A phenylalanine, set on a strand among valines and isoleucines, is the only aromatic residue in this binding site on an IrrE N-terminal-like domain-containing protein from Weissella.

The target: MIQTVISKLNSIARQCGIVIIKVNAGIHDPDVAIVEDKVIFMNVSFKTKFSYAFRLAHELAHLIDGDTGSQGVYAFSPYSKKIEERHAHEFALNFLAALFFQDTPVEYRNYVNFMDVLGLPAYFEDMSREAVMQV

The starting minibinder, 63 residues long: GLTPREKELIFIKKALRRLGKAIKKEKRELKENAKDGEKADGLRDLIKILEGFYAKFMIQINQ

A model of the two together, with the target as the first chain:
Amino acid sequence: MIQTVISKLNSIARQCGIVIIKVNAGIHDPDVAIVEDKVIFMNVSFKTKFSYAFRLAHELAHLIDGDTGSQGVYAFSPYSKKIEERHAHEFALNFLAALFFQDTPVEYRNYVNFMDVLGLPAYFEDMSREAVMQV
Amino acid sequence: GLTPREKELIFIKKALRRLGKAIKKEKRELKENAKDGEKADGLRDLIKILEGFYAKFMIQINQ
Repeated sequence: MIQTVISKLNSIARQCGIVIIKVNAGIHDPDVAIVEDKVIFMNVSFKTKFSYAFRLAHELAHLIDGDTGSQGVYAFSPYSKKIEERHAHEFALNFLAALFFQDTPVEYRNYVNFMDVLGLPAYFEDMSREAVMQV
Repeated sequence: GLTPREKELIFIKKALRRLGKAIKKEKRELKENAKDGEKADGLRDLIKILEGFYAKFMIQINQ
């Protein structure tokens, strides 16, 4: 399931002209999206509970559904209150929920399992439930 | 055709060019926002992350 989701995320990045580059940096260095160059640096050494799939979808959101904000580079900031980060969360969760549940009737959609697989803490419960139910 | 190492070097050089361009742009942004202390601190942190990525790729190109 999760590897299929990652493959679809990679395919969508390619379709949008977005380059994904993996780096082995410090365990506290976040992933980075660079808007002008349409490039995402994913730090495979990044020590975090958030799954690679969620982190990639979040950074893709900045490049695909980006706001007209002033920021040209984004570091993965899951608890930021900035409007751009909230929109990126919503885009990422809606997109991932569609990939998980597009063929699943609503009464069988397990949003708790969705959160567990993606490594989402309780902070994301309301957003995750909404995204899963809206598919 | 290119060897696997030659393909790797092309990839690394492209990553370095993208990082270098981004670092220059963010340093320019930092100068333009130096009076906004909170924004300037955020830009300094971001530049440090990008420079760290750059250094990692520089190690790989010299292997």

The binder lays two helices over that residue, Phe41, and its neighbors. Every structure and outcome here is a prediction, with no measured affinity behind it. Each round makes one edit to the template, the best design so far, and is judged against it.

Problem: The binder's Leu19, on the first helix, rests against the target's Phe41. What comes of changing leucine 19 to phenylalanine?

Solution: The variant ranks lower, and the template stays. No reliable bound arrangement emerges, perhaps because a rigid ring fits poorly in the space leucine occupies.

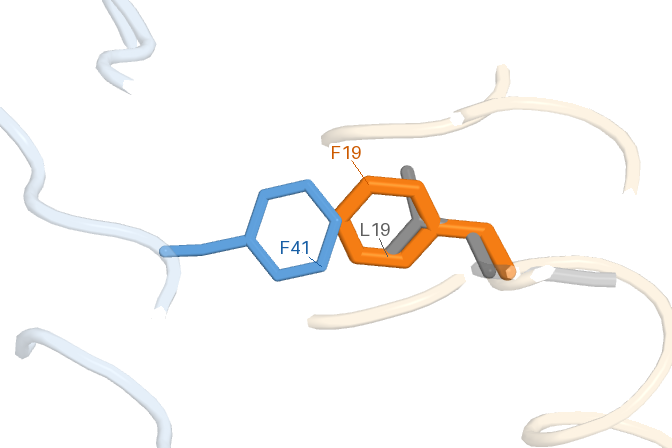
Leucine 19 to phenylalanine near target Phe41, overlaid on the template's pose, with the old side chain gray, the new one orange and target residues blue. Here and below, any dashes link polar atoms that lie close in one sampled model; the text follows the consensus of the predictions, so the two can differ.

Problem: Lys21, on the same helix, lies against the target's Asp37 and forms a salt bridge with it. How does lysine 21 to glutamate fare?

Solution: It is predicted to impair binding, so lysine stays. The binder's placement becomes uncertain, probably because reversing the charge turns attraction to Asp37 into repulsion.

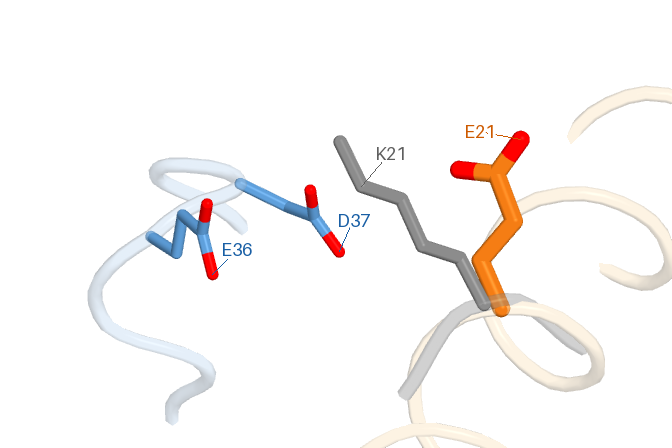
Lysine 21 to glutamate, with target Glu36 and Asp37.

Problem: Further along the first helix, Glu26 touches the target's Val73. What does glutamate 26 to leucine do?

Solution: This version comes out ahead in the prediction and becomes the template. Leu26 still meets Val73, and the binder's Leu50 gains contact with target Val32. A nonpolar side chain is plausibly a better neighbor for valine than a carboxylate, which prefers water.

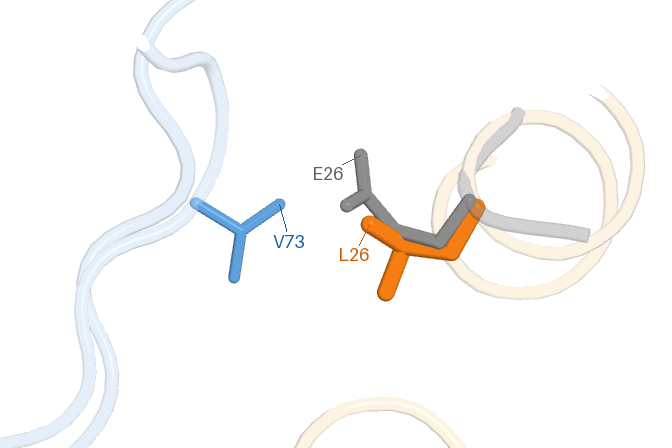
Glutamate 26 to leucine, beside target Val73.

Problem: Phe53, on the binder's second helix, sits among the target's Val23, Ala25, Val32 and Phe41. What follows from phenylalanine 53 to isoleucine?

Solution: The result is far inferior by the score and is set aside. There is no dependable complex to inspect, but isoleucine, though hydrophobic, probably cannot span the patch that the ring covers.

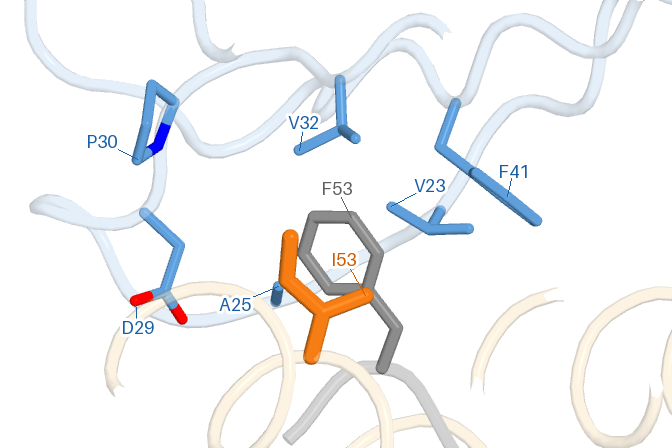
Phenylalanine 53 to isoleucine, among target Val23, Ala25, Val32 and Phe41.

Problem: The first helix's Ala15 lies against the target's Ile21. How does the prediction respond to alanine 15 to leucine?

Solution: The design ranks much lower, and alanine remains. The variant has no clear placement on the target. The helix may run so close to the strand here that a larger side chain pushes them apart.

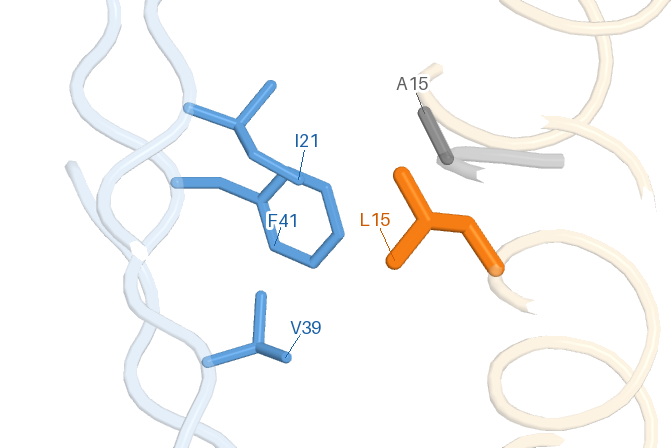
Alanine 15 to leucine, with target Ile21, Val39 and Phe41.

Problem: Leu50, on the second helix, now contacts the target's Val32. What about leucine 50 to tyrosine?

Solution: It comes out far behind in the prediction and is dropped. With no trustworthy complex, the cause is an inference: tyrosine may crowd the interface or bury its hydroxyl without a partner.

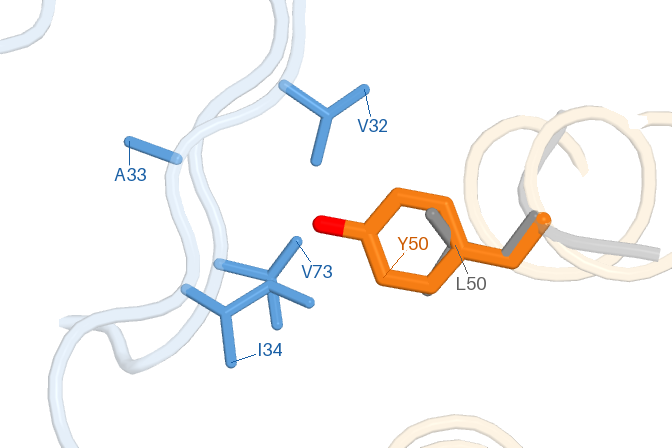
Leucine 50 to tyrosine, overlaid on the template's pose near target Val32, Ala33, Ile34 and Val73.

Problem: Early in the first helix, Phe11 leans on the target's Ile21. Where does phenylalanine 11 to isoleucine rank?

Solution: The two designs are about level, so the template keeps phenylalanine. Ile11 only grazes Ile21, which suggests that close packing at this position contributes little.

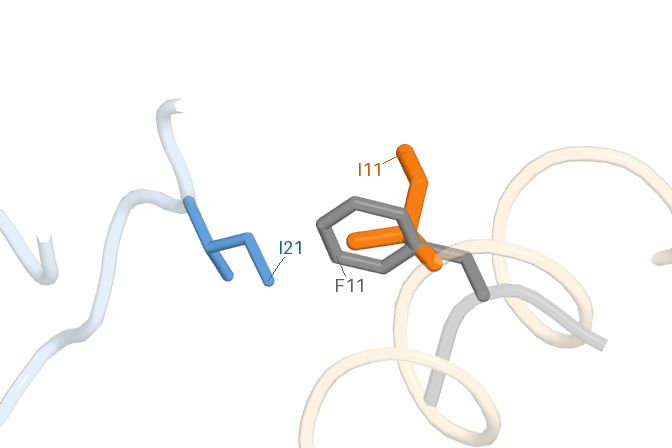
Phenylalanine 11 to isoleucine, beside target Ile21.

Problem: The binder's Ala22, also on the first helix, meets the target's Ile34. What is the effect of alanine 22 to phenylalanine?

Solution: The edit is predicted to impair binding severely and is not kept. The binder finds no convincing position, likely because a gap suited to a methyl group cannot hold a ring.

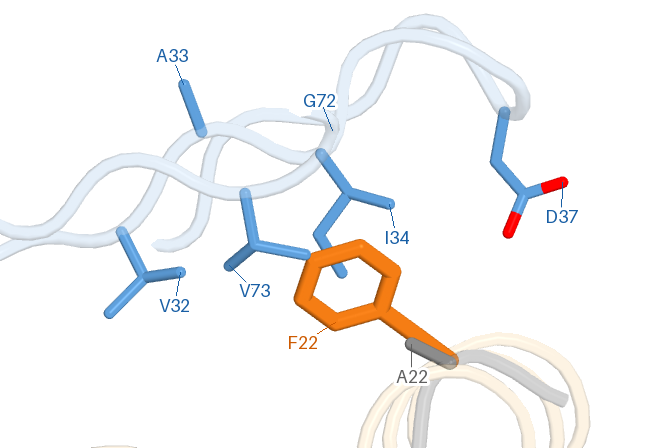
Alanine 22 to phenylalanine, overlaid on the template's pose near target Val32, Ile34, Asp37 and Val73.

Problem: This round returns to the binder's Phe53, which covers target Val23, Ala25, Val32 and Phe41. How does phenylalanine 53 to valine compare with the template?

Solution: Valine ranks far lower, and the ring stays. As with isoleucine, the complex is poorly defined. Both replacements are smaller and branch near the backbone, so they may give up coverage and helix stability together.

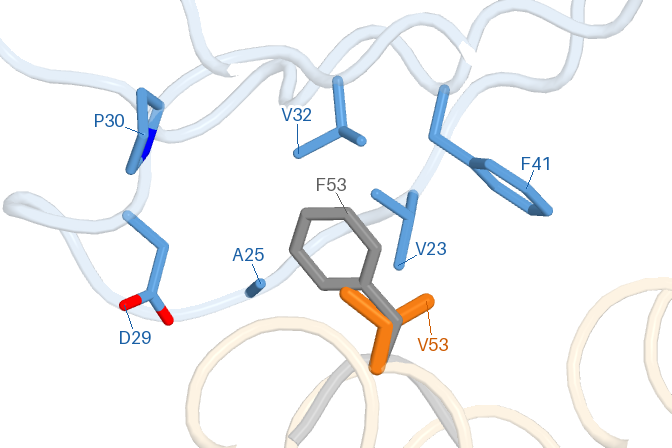
Phenylalanine 53 to valine, overlaid on the template's pose among target Val23, Ala25, Val32 and Phe41.

Problem: A turn along the second helix, Phe57 touches the target's Ile21, Val23 and Phe41. What happens with phenylalanine 57 to proline?

Solution: By the score it is greatly inferior, leaving the template unchanged. No reliable binding geometry is predicted. Proline both removes the aromatic surface and breaks helical hydrogen bonding, and either could be responsible.

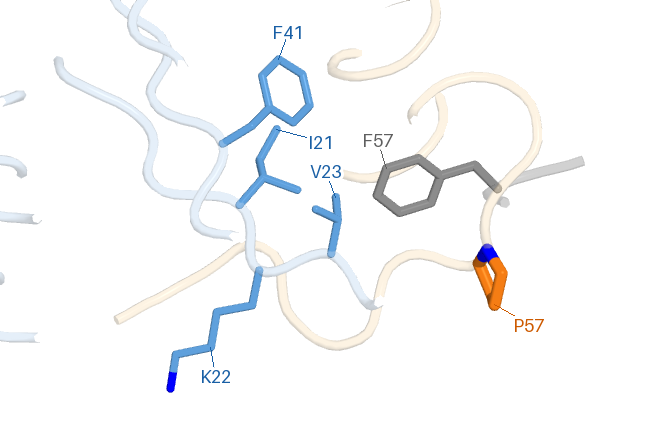
Phenylalanine 57 to proline, with target Ile21, Lys22, Val23 and Phe41.

Problem: Gly42, on the second helix, makes no consistent contact with the target. What comes of glycine 42 to histidine?

Solution: The variant ranks higher and takes over as template. His42 forms a hydrogen bond with Gln71 in a target loop. That bond may explain the gain, though replacing flexible glycine could also steady the helix.

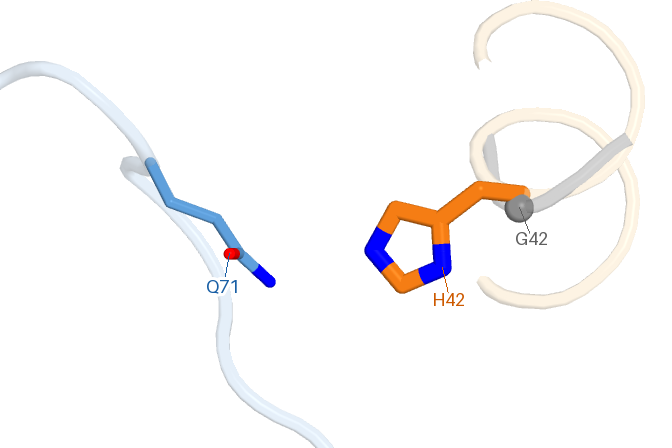
Glycine 42 to histidine, beside target Gln71.

Problem: The second helix's Lys48 has no regular partner on the target. How does lysine 48 to arginine fare?

Solution: Arginine is predicted to improve binding and is carried forward. It forms a salt bridge with Asp29 in a target loop. The charge is unchanged, so the likely advantage is arginine's longer reach and its broad tip, which pairs well with a carboxylate.

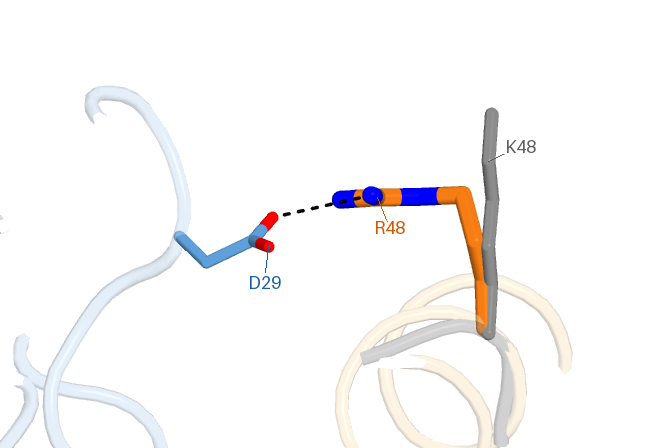
Lysine 48 to arginine, beside target Asp29.

Problem: The binder's Leu19 still rests on target Phe41. What does leucine 19 to phenylalanine do in the current template?

Solution: It falls far behind in the prediction, and leucine is retained. Again the binder cannot be placed with confidence. Losing in both backgrounds suggests a local mismatch of shape next to Phe41.

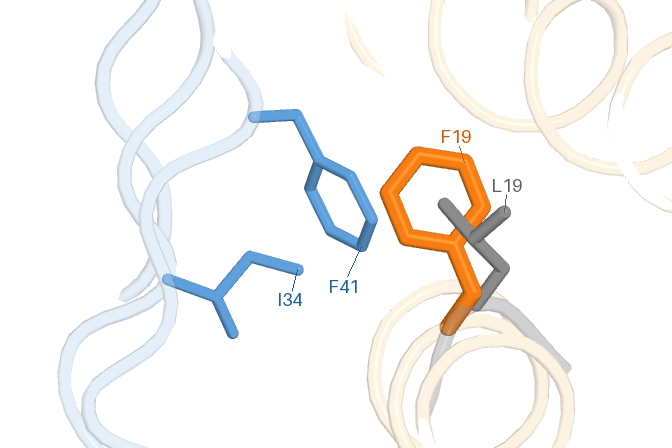
Leucine 19 to phenylalanine, with target Ile34 and Phe41.

Problem: Lys56, on the second helix, lies along the target's loop residues Asn24 and Ala25. What follows from lysine 56 to valine?

Solution: This design is superior by the score and becomes the template. Val56 keeps those neighbors and also reaches target Val23. A compact nonpolar group seems to extend the hydrophobic surface formed by the binder's Phe53 and Phe57.

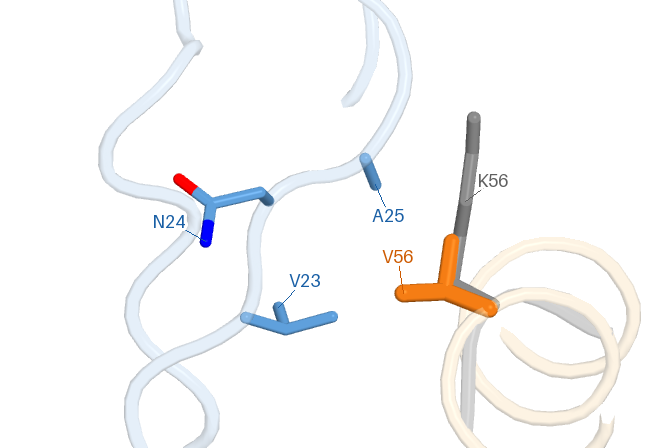
Lysine 56 to valine, with target Val23, Asn24 and Ala25.

Problem: On the first helix, Arg18 touches the target's Val19 and Val39. Where does arginine 18 to valine rank?

Solution: It ranks higher, and the edit is kept. Val18 gives up target Val19 but nestles against Ile34, Asp37, Val39 and Phe41. The binder's Lys14 now touches target Val19, and its Ala15 reaches Phe41. Removing a long, charged side chain may let the helix settle more snugly onto the nonpolar strands.

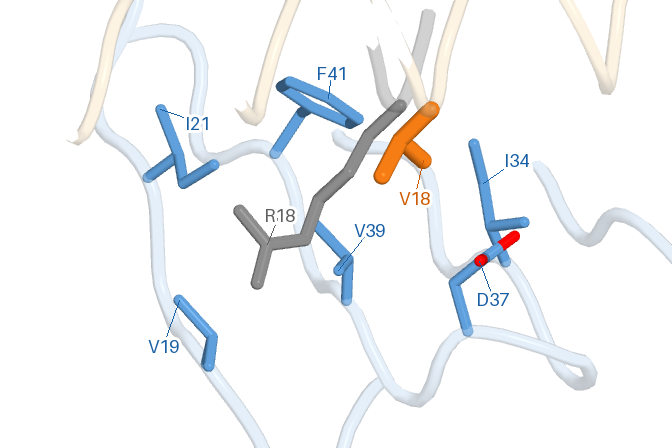
Arginine 18 to valine, among target Val19, Ile34, Asp37, Val39 and Phe41.

Problem: The binder's Leu50 sits against target Val32. What is the effect of leucine 50 to isoleucine?

Solution: The prediction is essentially a tie, so leucine stays. Ile50 still touches Val32, while binder Ala22 loses contact with target Ile34 and binder Val56 with target Asn24. Those losses are not reflected in the ranking. Unlike tyrosine, isoleucine matches leucine's size, which may be why it is tolerated.

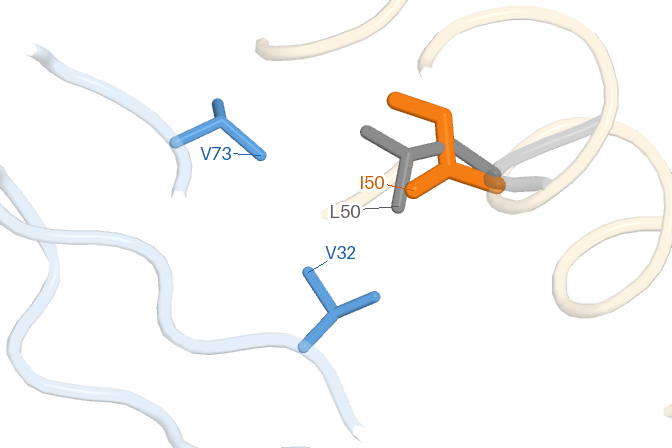
Leucine 50 to isoleucine, with target Val32 and Val73.

The best design overall combines glutamate 26 to leucine, glycine 42 to histidine, lysine 48 to arginine, lysine 56 to valine and arginine 18 to valine. It ranks far higher than the start, and its interface is predicted with confidence.

Its sequence: GLTPREKELIFIKKALRVLGKAIKKLKRELKENAKDGEKADHLRDLIRILEGFYAVFMIQINQ

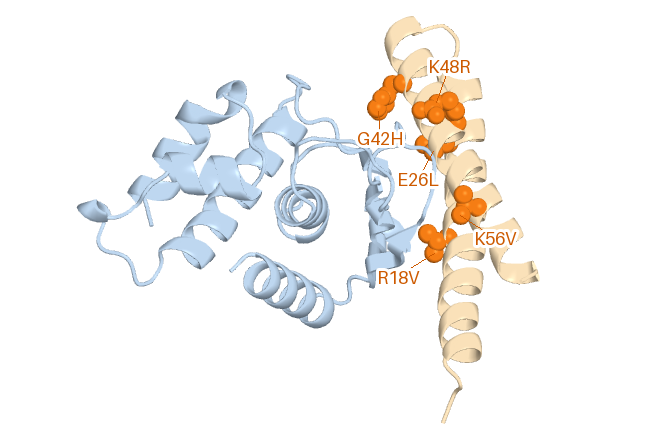
The final complex, with the target pale blue, the binder pale orange and the side chains that differ from the start as orange spheres.

Against this target, the predictions favor a closely fitted hydrophobic face over Phe41 and the surrounding strands. The binder's Phe53 and Phe57 supply broad aromatic surfaces, while position 19 suits leucine and position 50 takes leucine or isoleucine. Binder positions 15 and 22 do well as small alanines, and nonpolar Val18, Leu26 and Val56 outrank the charged residues they replace. Position 11 accepts either phenylalanine or isoleucine.

Around that face, the predictions favor positive charge, with the binder's Lys21 paired to target Asp37 and its Lys25, never edited, to Glu36. The binder's His42 and Arg48 each raise the ranking, but their polar contacts do not show in the final interface, so their roles are less certain. The edits to avoid, by these predictions, are bulky side chains at 15 and 22, aromatic rings at 19 and 50, smaller branched residues at 53, proline at 57 and a negative charge at 21.